Side-chain replacements in a minibinder against a Thorarchaeota protein

The starting design is a helical minibinder of 83 residues, modelled against a dinitrogenase iron-molybdenum cofactor biosynthesis domain-containing protein from a Thorarchaeota archaeon.

Target: MEPAQGLREFLFVPEHYEAVNGKMTVIAFASLGENIDSDLSPHFGRCPYYVFVELDGSNVKDVWLKRSPFINGHNPGQVPQFIANAGANVIVSGGMGWRAIDWFKQLGVTPITTQPRKIRDILDDYIAGRLQGAESCSESEEHAHGHH

Starting binder: PLSVEEQAALVDAAARRMSEARRDRLLQLIHRIGRQSGPRARSAANYLQRRIFQGRPSPEDAYAFLALLSPRDRREIMRFLRQ

Co-folded model of the target and the binder:
Amino acid sequence: MEPAQGLREFLFVPEHYEAVNGKMTVIAFASLGENIDSDLSPHFGRCPYYVFVELDGSNVKDVWLKRSPFINGHNPGQVPQFIANAGANVIVSGGMGWRAIDWFKQLGVTPITTQPRKIRDILDDYIAGRLQGAESCSESEEHAHGHH
Amino acid sequence: PLSVEEQAALVDAAARRMSEARRDRLLQLIHRIGRQSGPRARSAANYLQRRIFQGRPSPEDAYAFLALLSPRDRREIMRFLRQ
């Protein structure tokens, strides 16, 4: 029997609830597809979608999708500002250059690069603390600098 | 001068009616002020930003943020809304 009392899915949490329930983290994933079972994009800004996940500690509280407004191009800083504007604390992609990393850090968004794979698996690794080595890597910085 | 509660209602009402471009500028302003105003204000700003970004703000979300700001910072936000 479905709940009849208008019980909301965990996908919608009031602000007061978040303030009382402690630390909330919003993770943006650069995504090749429309959901959490999609593959991570190899590029933080040249991707069709962003999948957002709100965590309360280790608990997934919300997952939502945004179609990227930048699939046809963007000015420098537009993607980092978009992610920051969403209220995200963390951005995850397969790669980003040192300039993008600097932009994210200036906006208070923690950049993580990791091998592209299913976002759900990356999220599990993040929750388990296995992504601690996902700092800005020299390869990502080298790719940004190597672009004419 | 408007009370903080009245200011919160104006932020909510404006966020609901703004063009996408102007809303993005409001989000940028909220983010910057939140980061400059300490950890609690940053947290409240991030939540308000998320709610505006999702198209579901409330006066309560705006109040939780504005109440943590200096009068000068609240005036900056109100000045933005009047443009």

Binder helix 2 lies along target Q81, A84, N85 and Q106 to G108. Helix 3 runs from target G108 past A86 and G87 to the strands bearing D62, W64 and K66. All structures and outcomes described here are computed predictions, and none has been checked by experiment. Replacements are always in the binder, and each variant is compared with the parent, the best design up to that point.

1. H31L scores far below the parent. In helix 2, H31 rests on target A84 and hydrogen-bonds to the backbone of target L107. A leucine side chain cannot make that bond, which may be why the variant finds no reliable placement.

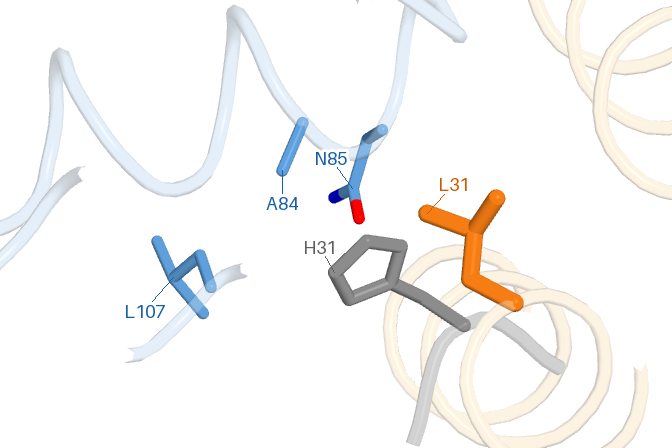
H31L beside target A84, N85 and L107, with the old side chain in gray, the new one in orange and target residues in blue. Throughout, dashed lines are the polar contacts of just the one model drawn; the discussion ignores those that don't recur across predictions.

2. R42Q leaves the score essentially unchanged. The helix 3 arginine hydrogen-bonds to the backbone of target G108, whereas glutamine makes no lasting contact. The binder shifts, and its R50 loses a salt bridge to target D62. Both bonds appear dispensable, but the parent is retained.

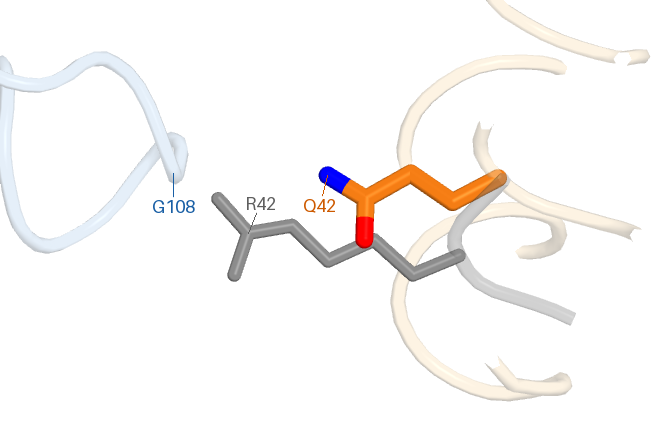
R42Q next to target G108.

3. F53I is predicted to weaken binding greatly. The ring of F53, in helix 3, lies against target K66, F82 and A86, and with isoleucine the model cannot place the binder with confidence. A shorter, branched side chain probably fails to cover this surface.

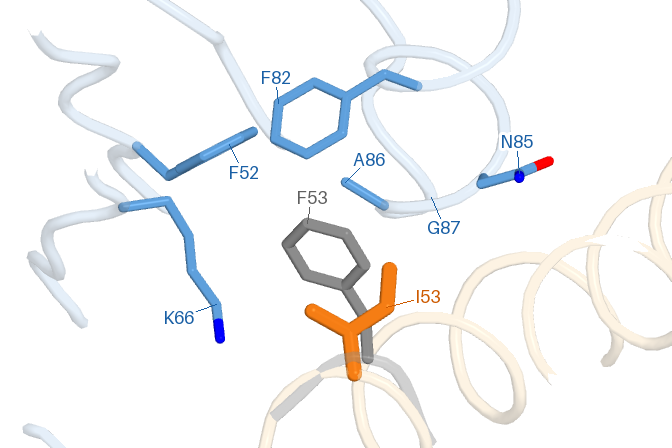
F53I, laid onto the parent's pose, with target F52, K66, F82 and A86.

4. Q28S/R42Q/Q49L/Y63L outperforms the parent in silico and replaces it. In helix 2, S28 exchanges packing on target Q81 for a hydrogen bond to target N85. In helix 3, L49 gives up a bond to the target A84 backbone and only grazes that stretch, while Q42 loses the bond to target G108. Position 63 makes no stable contact before or after. The binder shifts, bringing its A64 onto target Y17 and breaking the salt bridge from its R50 to target D62. No single replacement can be credited, although R42Q alone was neutral.

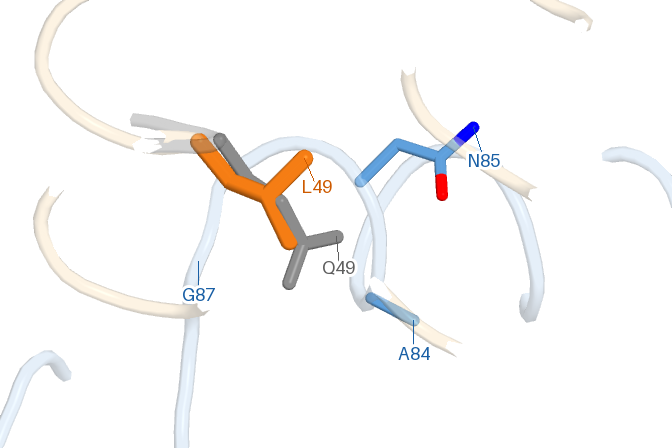
Q49L near target A84, N85 and G87, with the old binder laid onto the new pose.

5. R35Y/Y47W/R50L/F53V is far inferior by the score and has no dependable binding mode. In the parent, R35 bonds to the target Q106 backbone, Y47 lies on target Y17 and N21, R50 pairs with target E54, and F53 covers target F52, K66, F82 and A86. Valine may fail at 53 as isoleucine did, but the four effects cannot be separated.

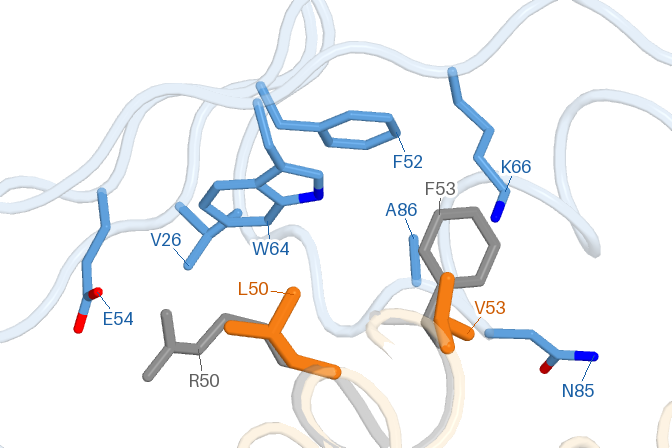
R50L and F53V, laid onto the parent's pose, with target V26, F52, E54, W64 and K66.

6. E5D/L27I/R40K/F53L underperforms by a wide margin, and its placement is uncertain. In the parent, E5 only brushes target F10, L27 rests on target N85, and R40 forms a salt bridge with target E18. Those three replacements are chemically conservative, so loss of the ring at 53 is a plausible, though unisolated, cause.

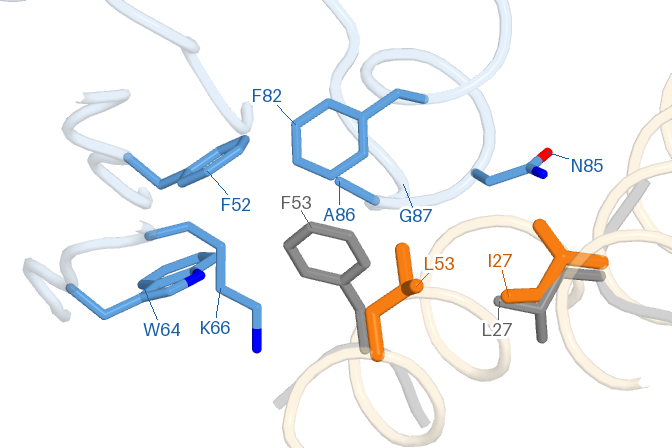
F53L and L27I, laid onto the parent's pose, with target F52, K66, F82, N85 and A86.

7. R35L is predicted to bind much more tightly and becomes the parent. The helix 2 arginine hydrogen-bonds to the target Q106 backbone and lies across target L107 and G108. Leucine keeps only the contact with L107. A compact nonpolar side chain probably suits this leucine surface better than a flexible, charged one that is costly to shield from water.

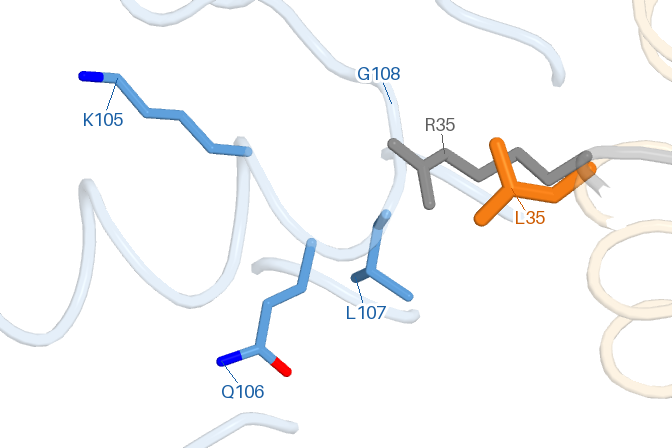
R35L facing target Q106, L107 and G108.

8. H31Y scores far below the parent. H31 now touches both target A84 and L107 while keeping its bond to the L107 backbone, and tyrosine yields no credible complex. Its larger ring and more distant polar group may be unable to reproduce that fit.

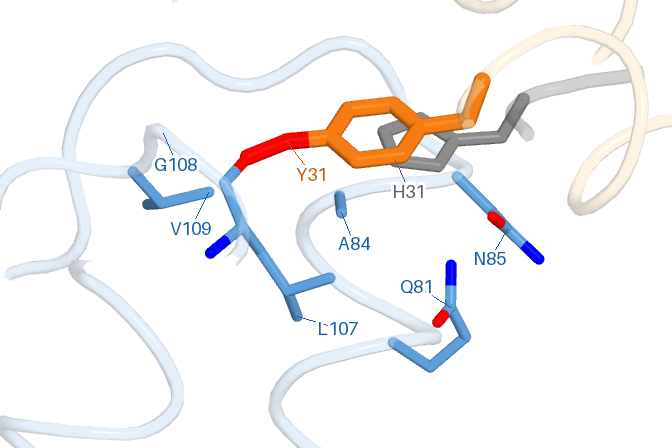
H31Y among target Q81, A84, N85 and L107.

9. H31N is predicted to bind far more weakly. Asparagine can donate a hydrogen bond, but here it misses the target L107 backbone and only skims target Q81, A84, N85 and L107. Binder F53 also loses a backbone hydrogen bond to target K66, suggesting that the disturbance spreads to helix 3.

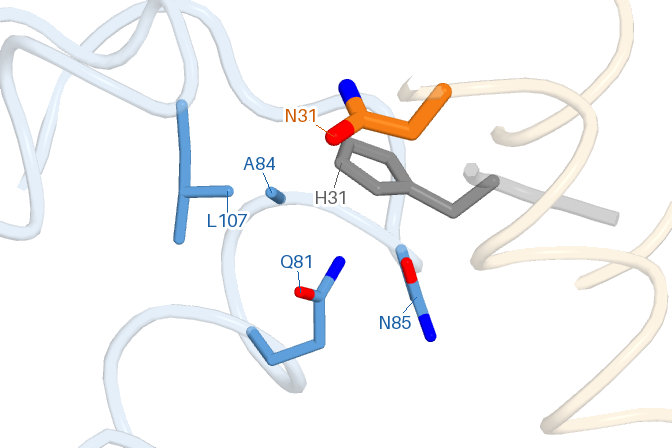
H31N with target Q81, A84, N85 and L107.

10. L35F/P39K/R40I/R56T falls far below the parent in score, with no well-defined placement. The replacements alter the L35 contact with target L107 and remove R40 from target E18, which P39 scarcely reaches. They also remove a salt bridge from loop residue R56 to target D62. Losing two arginines beside acidic residues could matter, as could the added bulk at 35.

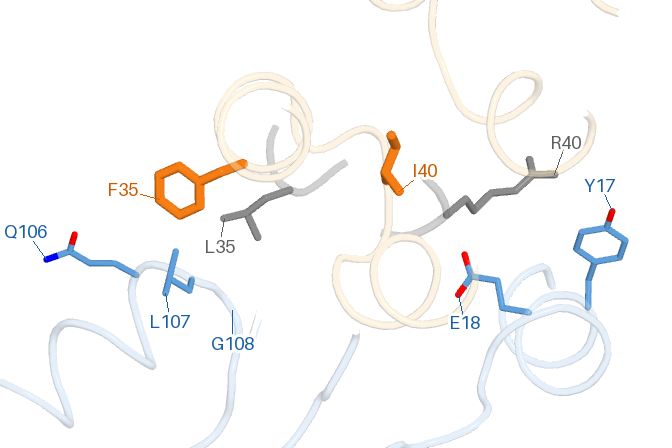
R40I and L35F, laid onto the parent's pose, with target Y17, E18 and L107.

11. L27M/R40A/F53L/R56M is predicted to weaken binding severely, and the model again settles on no clear arrangement. The same two arginines are removed from target E18 and D62, and the L27 contact with target N85 is altered. The F53 ring also leaves target F52, K66, F82 and A86, a loss that may suffice on its own, given variant 3.

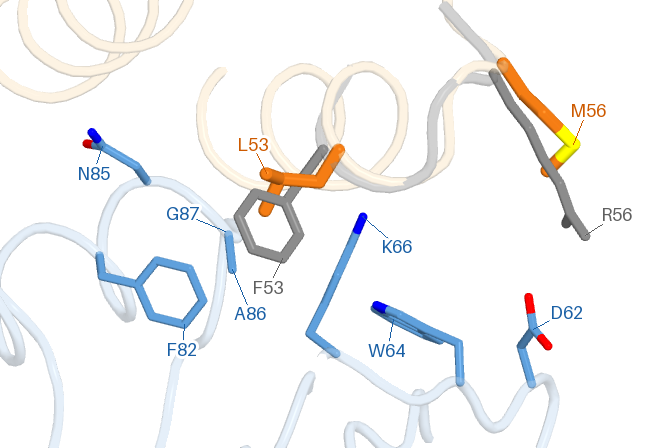
F53L and R56M, laid onto the parent's pose, with target D62, W64, K66 and F82.

12. F53H strongly underperforms in silico. Histidine keeps the contacts with target F52, K66 and A86 and the backbone bond to K66. It gains packing and a hydrogen bond with target W64, and binder Q54 gains a bond to target E54, but contact with target F82 disappears. The site seems to need a larger, less polar ring more than extra hydrogen bonds.

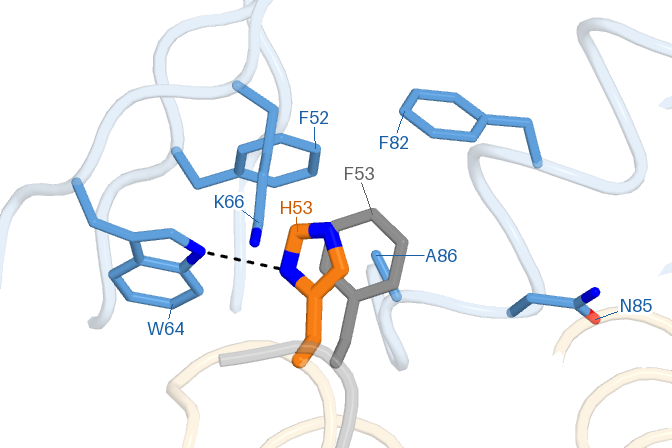
F53H among target F52, W64, K66, F82 and A86.

13. L27Q/S28T/R50K/F53W scores level with the parent, which is retained. Q27 adds a bond to the target N85 backbone, and T28 preserves the hydrogen bond to that residue. K50 keeps the salt bridge to target E54 and also reaches target M24 and V26. W53 covers target K66, F82, N85 and A86, but loses target F52 and the backbone bond to K66. A large aromatic thus appears acceptable at 53, at least in this combination.

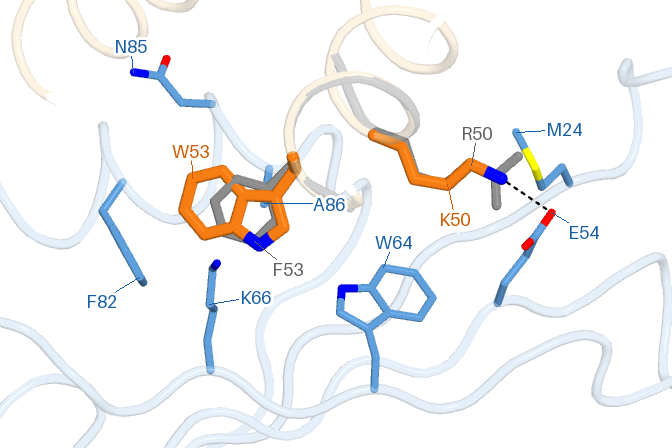
F53W and R50K with target M24, E54, W64, K66 and F82, the old binder laid onto the new pose.

14. R40A is inferior to the parent by the score. The helix 3 arginine lies against target E18, which alanine no longer contacts, and new packing of binder S28 on target Q81 does not compensate. A long, positive side chain probably suits this acidic edge of the site.

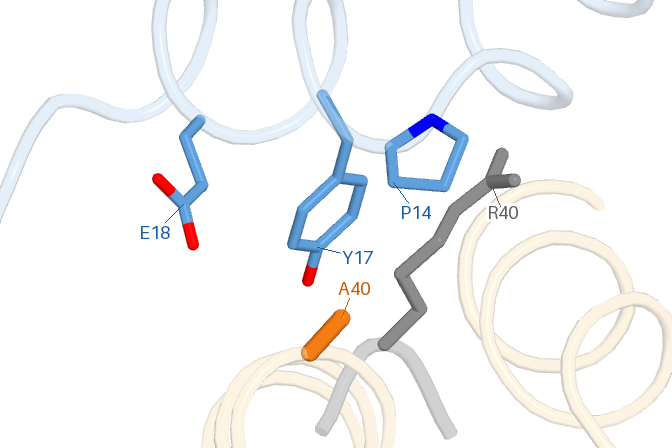
R40A opposite target P14, Y17 and E18.

15. Q54R is predicted to strengthen binding and is carried forward. The helix 3 glutamine hydrogen-bonds to target D62 and lies on target W64. Arginine keeps the packing and turns the bond into a salt bridge, while binder Y47 gains a hydrogen bond to the target G22 backbone. Pairing a positive charge with the aspartate beside an aromatic ring is the likely benefit.

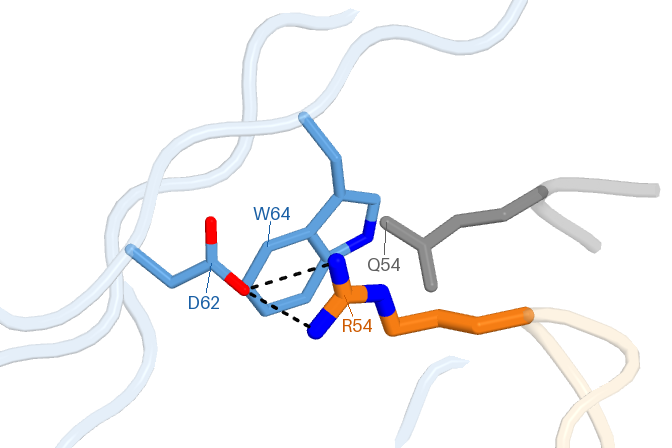
Q54R beside target D62 and W64.

16. E60M makes no appreciable difference to the score and is not adopted. In helix 4, the glutamate has only fleeting contact with target F12 and Y17, whereas methionine settles on target F10. This peripheral nonpolar contact seems to add little.

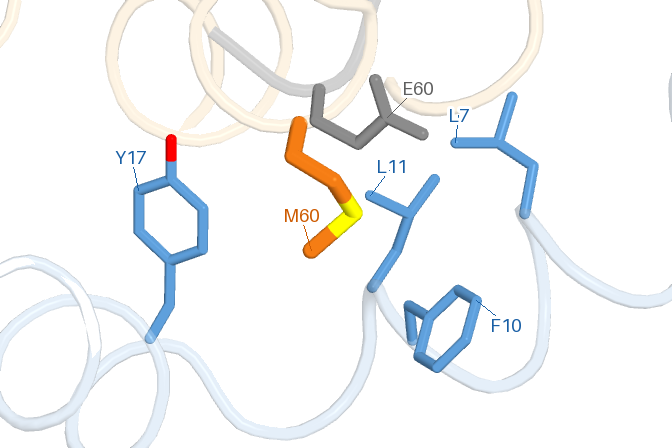
E60M near target L7, F10, L11 and Y17.

17. A64W performs on a par with the parent, which stays. The helix 4 alanine touches target Y17, and tryptophan extends over target E18, N21 and G22 as well. Binder L49 and E60 gain packing on target N85 and Y17, respectively. Binder Y47 gains a bond to target N21 but loses its hold on target G22 and M24, so gains and losses may cancel.

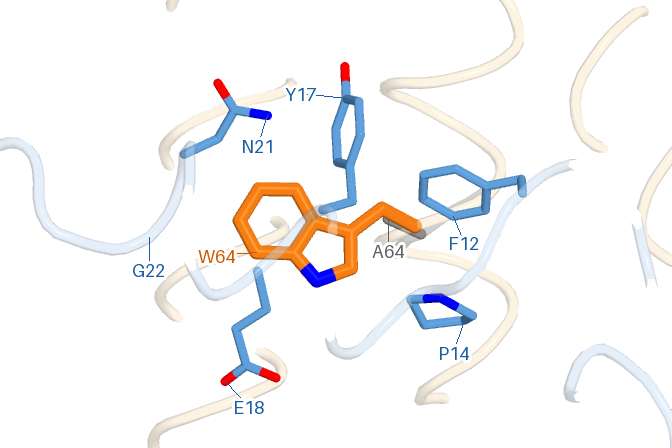
Binder A64W against target Y17, E18, N21 and G22.

18. H31N, now made in the parent carrying Q54R, is predicted to bind about as tightly as that parent and is not adopted. Unlike in variant 9, asparagine keeps the bond to the target L107 backbone and adds one to target Q81, though it lacks the histidine's packing. Binder D24 and F53 gain contacts with target N85. The backbone bond appears to be what counts, but the contacts do not explain why asparagine makes it only here.

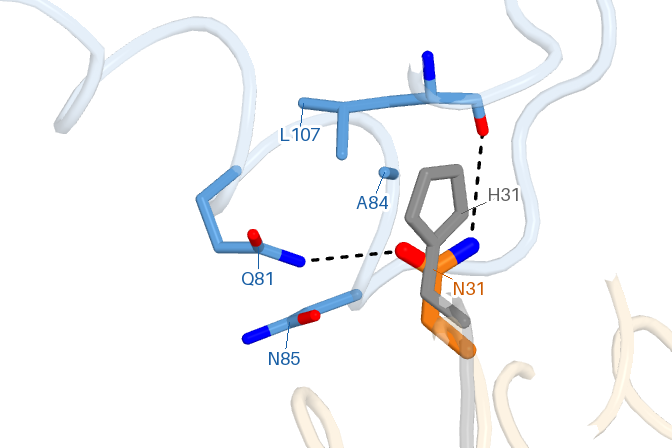
H31N in the Q54R background, with target Q81, A84, N85 and L107.

19. F53I, also repeated in this parent, scores far below it. The binder can now be placed, but isoleucine touches only target K66, losing target F52, F82 and A86 and the backbone bond. Binder R50 moves from target G87 and N89 to target E54 and W64, and binder Y47 loses its bond to target G22. The improvements elsewhere apparently cannot substitute for the ring.

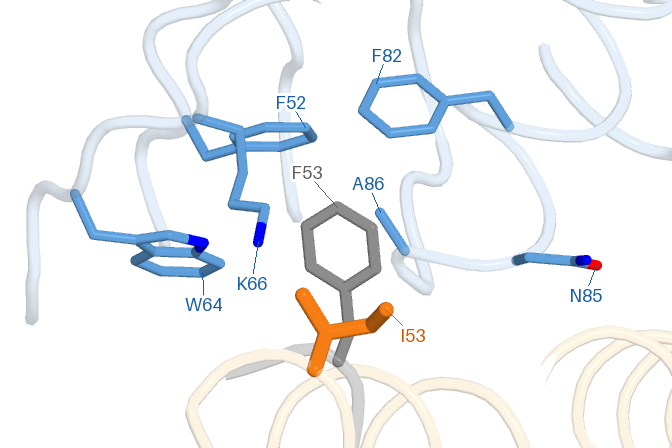
F53I in the Q54R background, with target F52, W64, K66, F82 and A86.

The best design overall is variant 15, which carries Q28S/R35L/R42Q/Q49L/Q54R/Y63L. It scores far above the starting design, and its interface is predicted with confidence.

Final binder: PLSVEEQAALVDAAARRMSEARRDRLLSLIHRIGLQSGPRAQSAANYLLRRIFRGRPSPEDALAFLALLSPRDRREIMRFLRQ

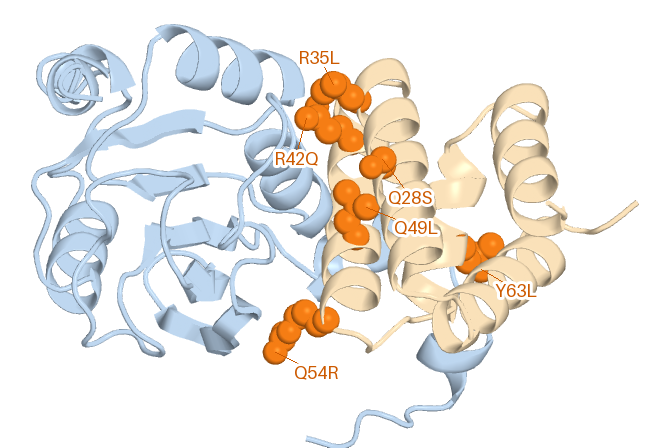
The final complex, with the target in pale blue, the binder in pale orange and side chains that differ from the start as orange spheres.

Against this target, the predictions favor a large, mostly nonpolar aromatic at binder position 53, covering target K66, F82 and A86. Phenylalanine serves, and tryptophan is tolerated in one combination. At 31 they favor a side chain that hydrogen-bonds to the target L107 backbone, which histidine does more dependably than asparagine. Leucine is preferred to arginine at 35, against target L107. Arginine is favored at 54, beside target D62 and W64, and at 40, opposite target E18.

Other binder contacts in the final model are not tested singly. L27 and S28 meet target N85, Y47 bonds to the backbone of target N21, G22 and M24, R50 bonds to target G87 and N89, and D61 bonds to target Y17.

The predictions argue against aliphatic residues or histidine at 53, leucine or tyrosine at 31, and alanine at 40. Extra nonpolar contact from positions 60 or 64 brings no computed gain.